A seminar on designing a binder for a 2'-5' RNA ligase

The residue to look at first is a phenylalanine. It lies on a helix of the target, its ring available to a partner, in a neighbourhood rich in arginine and lysine. A binder here has to satisfy two kinds of chemistry: greasy patches that want to be covered, and positive charges that want an acid nearby.

The target is 2'-5' RNA ligase from Stenotrophomonas, and the sequence used may be one domain of it. The binder is a small protein of two helices. All structures and all verdicts on binding here were computed from modelled interfaces; nothing was measured.

Target sequence: MPAFLIALPAWNRPAHPASTRLLQAWGADAGGDSTLRIGGITLLPKPEYHLTLANTAVVAELQRTVCGDAIDWLQALWQAGDTRILPTGLLTLLHKRPDRAPHGDGSWTLVEKAIVPGQPAFLRGLERQLGRQLPRPPAHVTTHVAGRLQGIGLPRKRLFSRYAGAAAQADKTPYSMTPIAPLTGA
Starting binder: MKLTEKEEALLSMLDDLDFIKNYFKKHFKVVEKQKDKKSKEEFKKEYKKVAKEQAKAVKKVIKAYLS

Computed backbone of the complex, before any changes:
Amino acid sequence: MPAFLIALPAWNRPAHPASTRLLQAWGADAGGDSTLRIGGITLLPKPEYHLTLANTAVVAELQRTVCGDAIDWLQALWQAGDTRILPTGLLTLLHKRPDRAPHGDGSWTLVEKAIVPGQPAFLRGLERQLGRQLPRPPAHVTTHVAGRLQGIGLPRKRLFSRYAGAAAQADKTPYSMTPIAPLTGA
Amino acid sequence: MKLTEKEEALLSMLDDLDFIKNYFKKHFKVVEKQKDKKSKEEFKKEYKKVAKEQAKAVKKVIKAYLS
């Protein structure tokens, strides 16, 4: 079963200045063809941008409860509420450690935090249909990856905090050795 | 307890602020372990500045949602 995703073809936009300044202080610079290097990690841009509203497991579970196509059901539920997906420009670097990643150096993703005002009502409608509660991870759009292009699964809010913490701890050098530089010679 | 759709959206946005705060706390702790006393003070100033700008970004989105 596919996941229920909202395609975001126009999402490729500048980071918020505060995120840009922070990433630059951590050694981020633009590479050719929209790549980024952050603390010695080369991140490739995703070929497409999307917001995941229900993962494959949830869609498969839903399919067992509805008579029609579960994706069509989810689309109707989503369209019945607030469909705004609000970019913040707030970027977070996530790292899944090598011991548990499918790639040798682990998986790195750069995600942009999204604000999705209609997501709570959407999830309540889905929870009502499934007869159980669902985890509420932070809404995000993955923009860049290193390692496997599949990115990092974030089924729970605690995993987001764990992988953000792991990224901060994996690099002993860049944050302390590359202080935030004044943008205008300040 | 039943919340309105707007109230639930607002609570979700407050959780987003907590996410940002926790992200910066973890990075500050890593830098704090590696810095001398002067560098810690300089990083504190930059951290506060970045955190204020990030909070303004979320506040702007909340204002747009409420209008």

That phenylalanine is Phe160. Around it the site offers the target's Leu22, Leu90 and Ile115 as greasy surface, and Arg21, Arg124, Arg136, Lys113 and Lys157 as positive charge. The starting binder had no reliably modelled placement on this surface, so at first we could not say what its residues touched. Each design was compared with the baseline, the best design so far.

The first design combined A9K on the binder's first helix with E46Q and E53A on its second. None of the old residues had a dependable contact to report. Together, the edits appeared to impair binding to the target, by prediction. The new side chains had no trustworthy placement either. Two acids were lost and a lysine gained, which may suit a basic surface poorly. The baseline stayed.

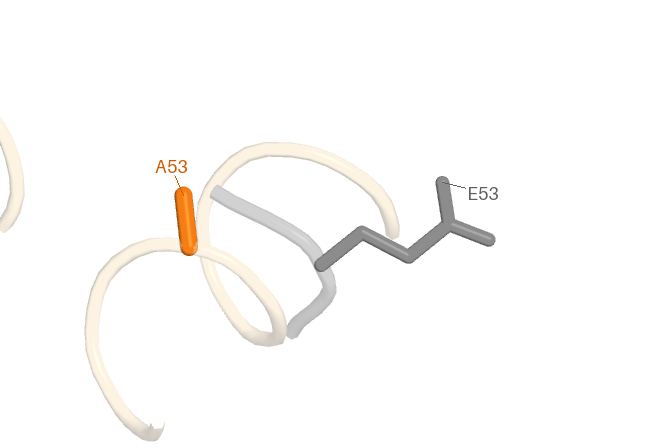
Close-up of E53A, with the old side chain gray and the new one orange; target residues would be blue, but none is close enough to be drawn. Only one of the repeated predictions is pictured each time, with dashes for its possible hydrogen bonds; the text goes by what most predictions agree on, which may be fewer bonds.

Next came A9Q and F24Y on the first helix and V61T on the second, again with no known contacts beforehand. As a variant of the baseline, this trio was predicted to be a weaker binder of the target. No contacts could be assigned afterwards. F24Y and V61T both added polarity to greasy side chains, a possible cost, but the edits were not separated. The baseline stayed.

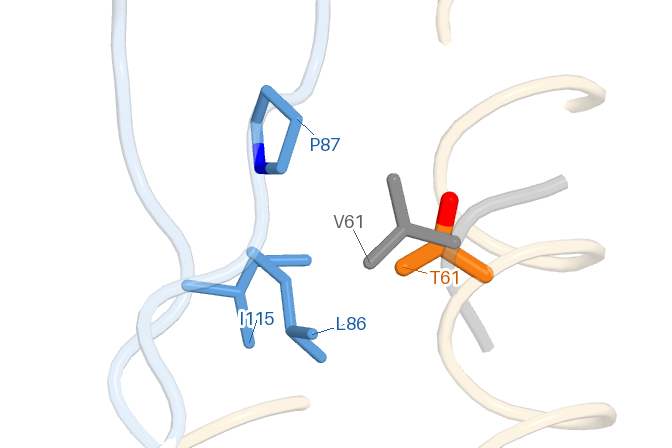
Close-up of V61T, with the target's Leu86, Pro87 and Ile115.

The third design carried K26H on the first helix, and E46D and Y65V on the second. The old contacts were unknown. The predicted binding outcome, with the baseline as the point of comparison, was a wash. The model still gave no reliable placement, so the contacts cannot explain it. E46D at least kept the negative charge. The baseline was unchanged.

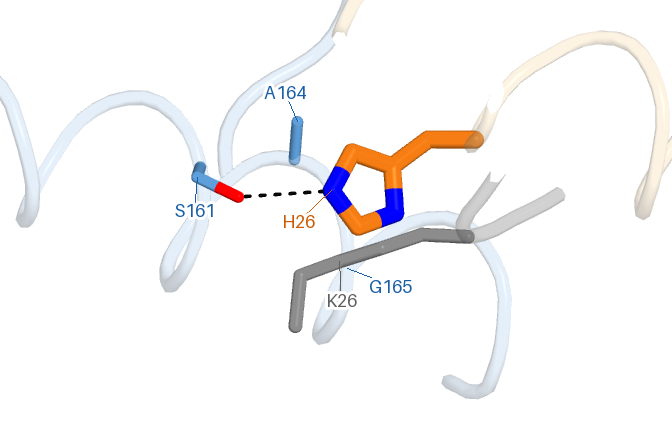
Close-up of K26H, with the target's Ser161, Ala164 and Gly165.

Then Q34M and K35N, near the end of the first helix, were joined by V61Y on the second. Again there were no earlier contacts to name. For binding to the target, the set was predicted to be inconsequential. This time the model did show something: Met34 rested against the target's Ala25, while Asn35 and Tyr61 found no lasting partner. One small greasy contact was probably too little to matter. The baseline stayed.

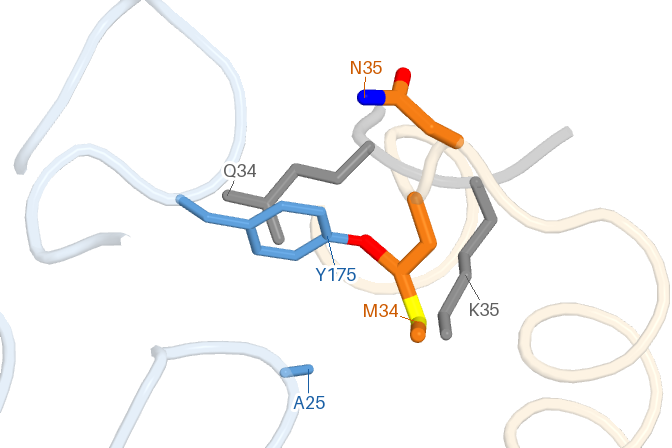
Close-up of Q34M and K35N, with the target's Ala25 and Tyr175.

The fifth design placed I20R and V30I on the first helix and V61T on the second, all at positions without known contacts. Swapped into the baseline, the three edits were predicted to impair binding to the target. No new contacts could be read. I20R put a positive charge where a greasy side chain had been, and on a target this basic that may have hurt, though its companions may share the blame. The baseline stayed.

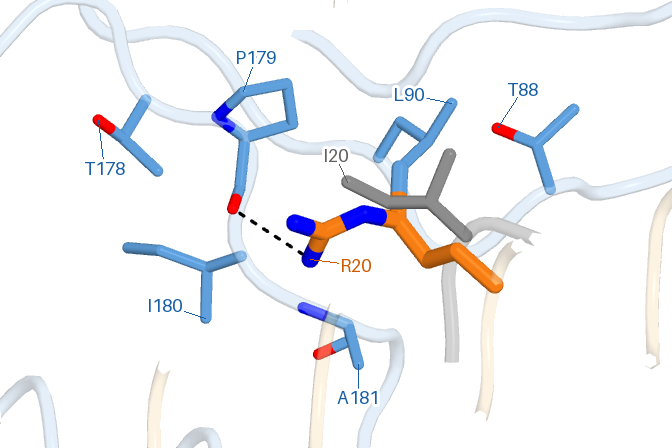
Close-up of I20R, with the target's Thr88, Leu90, Thr178, Pro179, Ile180 and Ala181.

A single edit followed: A57L, midway along the second helix, where the alanine had no known contact. In complex with the target, this variant was predicted to be affinity-neutral. Leu57 did reach the target, lying against His16 and Thr88. Both neighbours have polar side chains, so a greasy leucine may have gained little from them. The baseline was kept.

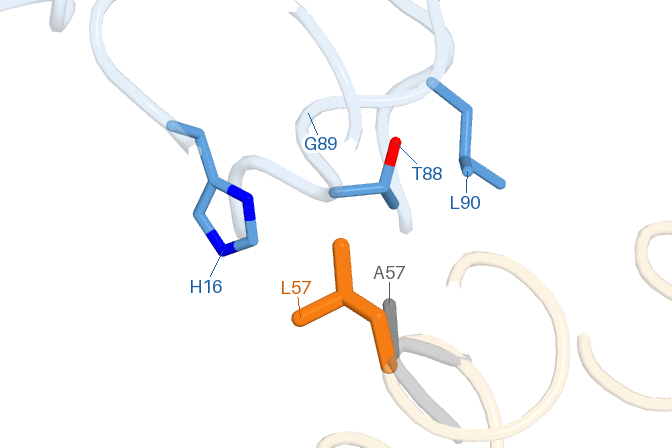
Close-up of A57L, with the target's His16, Thr88, Gly89 and Leu90.

E8A and Q34E on the first helix were then tried with Q54Y on the second. What the old residues did was still unknown. The combination appeared to impair binding to the target, again as a prediction. No contacts emerged to explain it. E8A removed an acid and Q34E added one, so overall charge does not settle the matter. The baseline stayed.

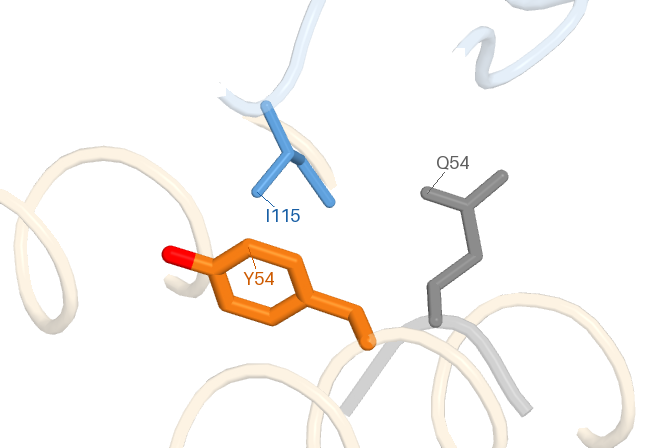
Close-up of Q54Y, with the target's Ile115.

The eighth design was the bulky one: M13Y on the first helix, E46M and K49W on the second, all without established contacts. As a variant of the baseline, it was predicted to be a weaker binder. The model gave the new side chains no dependable partners. Added aromatic bulk does not help unless it finds a surface to cover, and here we could see none. The baseline stayed.

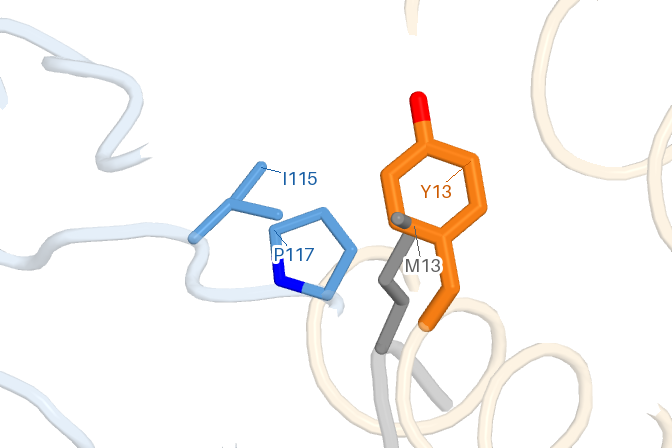
Close-up of M13Y, with the target's Ile115 and Pro117.

E46L, V61I and Y65Q, all on the second helix, came next, again from positions with no readable contacts. The predicted outcome, measured against the baseline, was a loss. Nothing in the contacts accounted for it. Y65Q gave up an aromatic ring and E46L an acid, and either could have contributed. The baseline stayed.

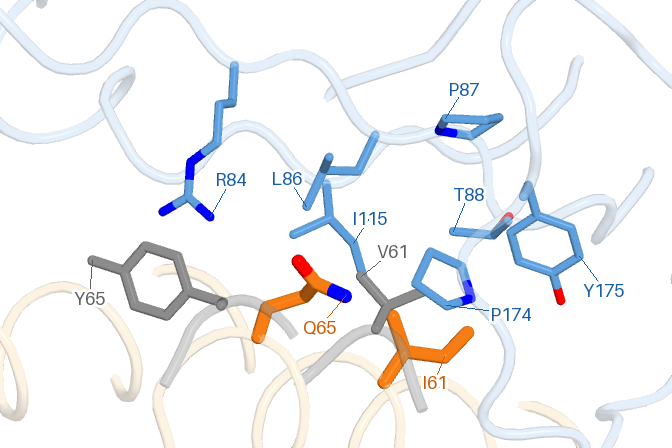
Close-up of V61I and Y65Q, with the target's Arg84, Leu86, Pro87, Thr88, Ile115, Pro174 and Tyr175.

D16F, on the first helix, was tested alone, although the aspartate's contacts were unknown. For binding to the target, it was predicted to be harmful. Phe16 had no reliable placement. Because nothing else changed, the loss belongs to this edit, and the likeliest reason is the missing negative charge on a binder facing lysines and arginines. The baseline stayed.

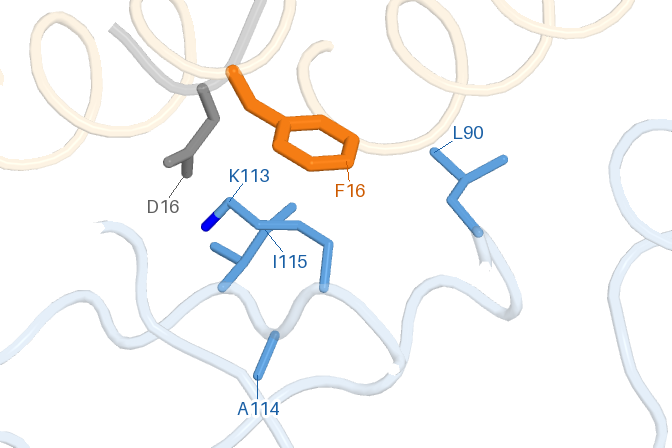
Close-up of D16F, with the target's Leu90, Lys113, Ala114 and Ile115.

K35R, at the far end of the same helix, was also tested alone, with no contact known for the lysine. Swapped into the baseline, it was predicted not to alter binding to the target. No contact appeared for Arg35. One positive side chain had replaced another, so little change is unsurprising. The baseline stayed.

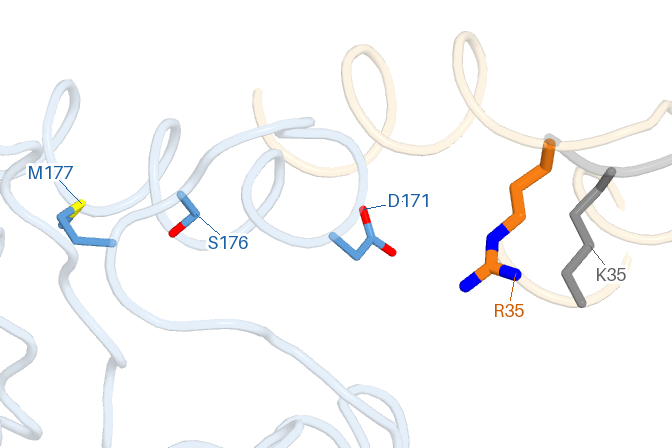
Close-up of K35R, with the target's Asp171, Ser176 and Met177.

Y23W fell in the middle of the first helix. The tyrosine had no dependable contacts in the model. In complex with the target, this variant was predicted to be affinity-enhancing. Trp23 lay against the target's Leu22 and Leu90, and its side chain hydrogen-bonded to the backbone of Leu91 and to Thr92. A larger aromatic that can also hydrogen-bond probably suits this mixed patch. Y23W was carried forward as the new baseline.

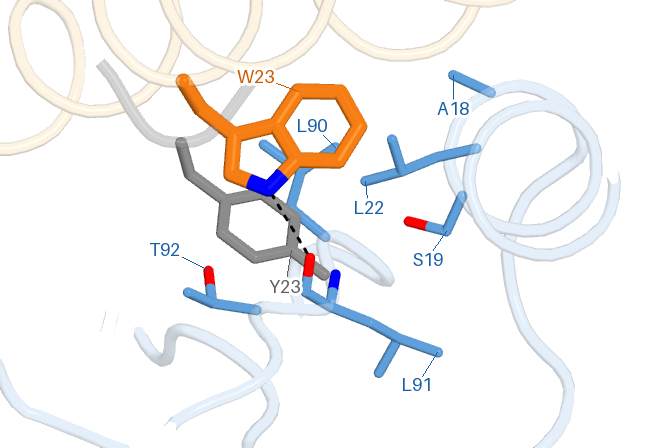
Close-up of Y23W, with the target's Ala18, Ser19, Leu22, Leu90, Leu91 and Thr92.

Now the old contacts could be named. F19I and W23R on the first helix were combined with Y47F on the second. Phe19 had covered Lys113, Pro138 and Phe160 of the target; Trp23 had the contacts just described; Tyr47 had no lasting one. The design appeared to impair binding to the target severely, by prediction. The confident placement vanished. Losing two aromatics, one of them to a positive charge, is a plausible cause, but their shares cannot be separated. The baseline stayed.

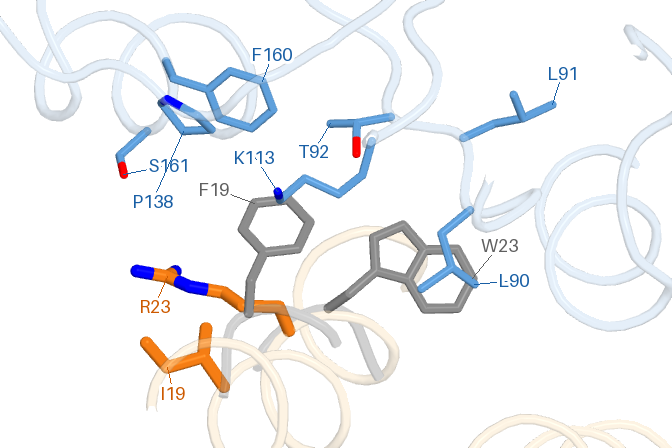
Close-up of W23R and F19I, with the target's Leu90, Leu91, Thr92, Lys113, Pro138, Phe160 and Ser161.

E8D on the first helix was joined by K56E and K60F on the second. Glu8 had lain against the target's Arg124 and formed a salt bridge with it; Lys56 and Lys60 had no steady contacts. As a variant of the baseline, this was predicted to be a far stronger binder. Asp8 now paired with both Arg124 and Arg136, Phe60 covered Leu86 and Ile115, and Glu56 still touched nothing steadily. The whole pose shifted: His27 and Glu53 gained contacts, while Glu5, Ile20 and Trp23 each lost one. Better charge pairing and more greasy cover fit the gain, but no single edit can claim it. All three were carried forward.

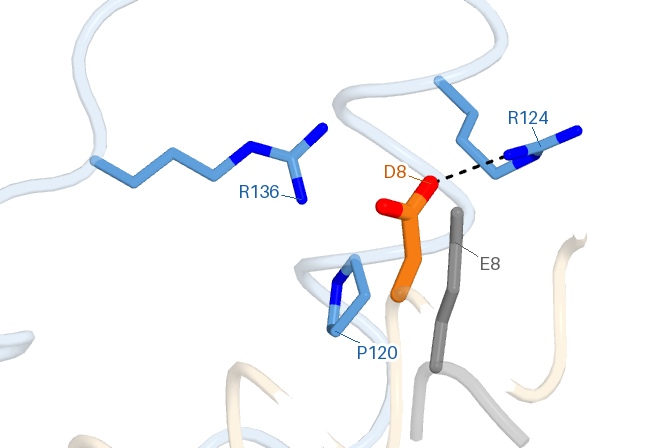
Close-up of E8D, with the target's Pro120, Arg124 and Arg136.

V30E replaced a first-helix valine that had rested against the target's Leu22. The predicted outcome, against the new baseline, was a large loss. Glu30 had no steady contact. Trp23 and Lys26 picked up new ones, yet His27 lost its hold on Ala18. A charged side chain probably cannot replace a greasy one beside a leucine. The baseline stayed.

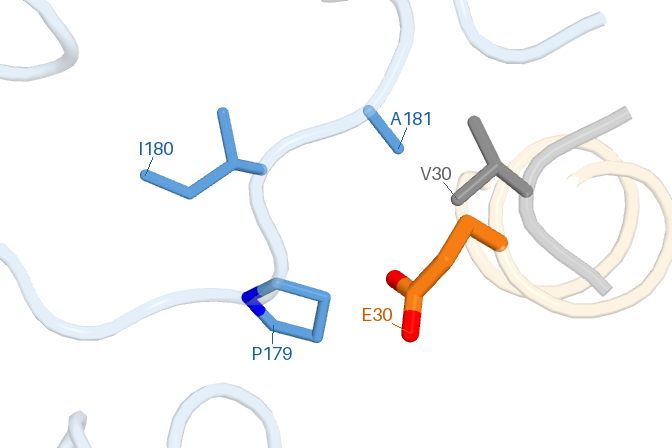
Close-up of V30E, with the target's Pro179, Ile180 and Ala181.

K59I changed a second-helix lysine that had no steady target contact. For binding to the target, it was predicted to be inconsequential. Ile59 touched nothing steadily either, which fits. His27's hydrogen bond to the backbone of Ala18 disappeared, without visible cost. The baseline stayed.

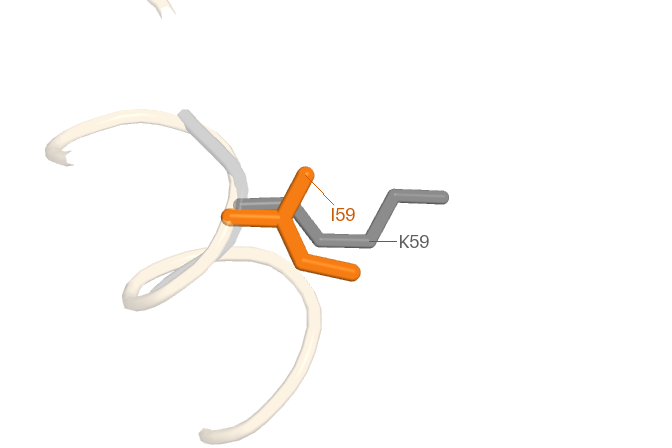
Close-up of K59I; no target residue is close enough to be drawn.

K49Q, also on the second helix, replaced a lysine sitting close to the target's Arg21, positive beside positive. Swapped into the baseline, it was predicted not to alter binding to the target. Gln49 made only marginal contact with Arg21. Relief from the like charge was probably too small to register. The baseline stayed.

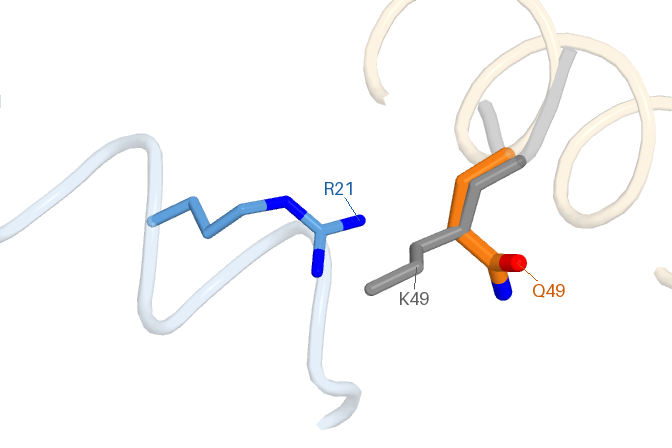
Close-up of K49Q, with the target's Arg21.

The best design overall was therefore the starting binder with Y23W, E8D, K56E and K60F, predicted to bind far better than the start, through a confidently modelled interface.

Final binder: MKLTEKEDALLSMLDDLDFIKNWFKKHFKVVEKQKDKKSKEEFKKEYKKVAKEQAEAVKFVIKAYLS

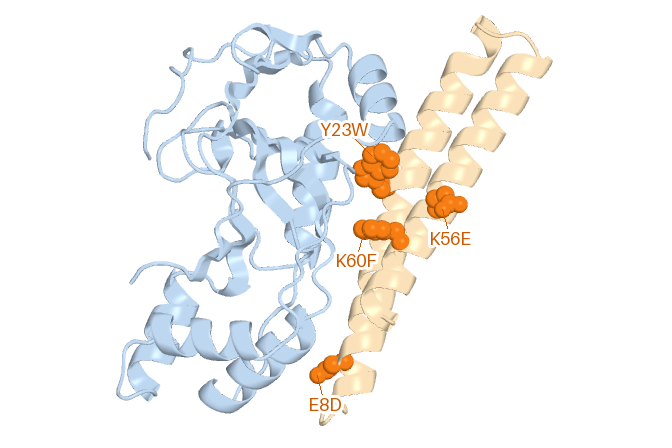
The whole final complex, with the target pale blue, the binder pale orange, and the side chains that differ from the start as orange spheres.

What does this target want from a binder? The predictions favor a first helix with aromatics at its centre: Phe19 against Lys113, Pro138 and Phe160, and tryptophan at 23 over Ala18, Ser19, Leu22 and Leu90. Position 30 wants a greasy side chain facing Leu22, and glutamate there was costly. Acids belong opposite the target's positive charges: Asp8 by Arg124 and Arg136, Asp15 by Lys157, Asp16 by Lys113, and Glu53 by Arg21. Only the change at 16 was tested alone.

On the second helix, Phe60, Val61 and Tyr65 cover Ile115, so greasy or aromatic side chains look sensible. The evidence is softer here, since every edit at those positions came with others, and at 61 and 65 some sets made no difference. Positions 35, 49 and 59 tolerated the single edits tried, so they are poor places to seek large gains. Above all, the predictions advise against placing a positive charge in the aromatic centre, or giving up an acid that faces an arginine or lysine.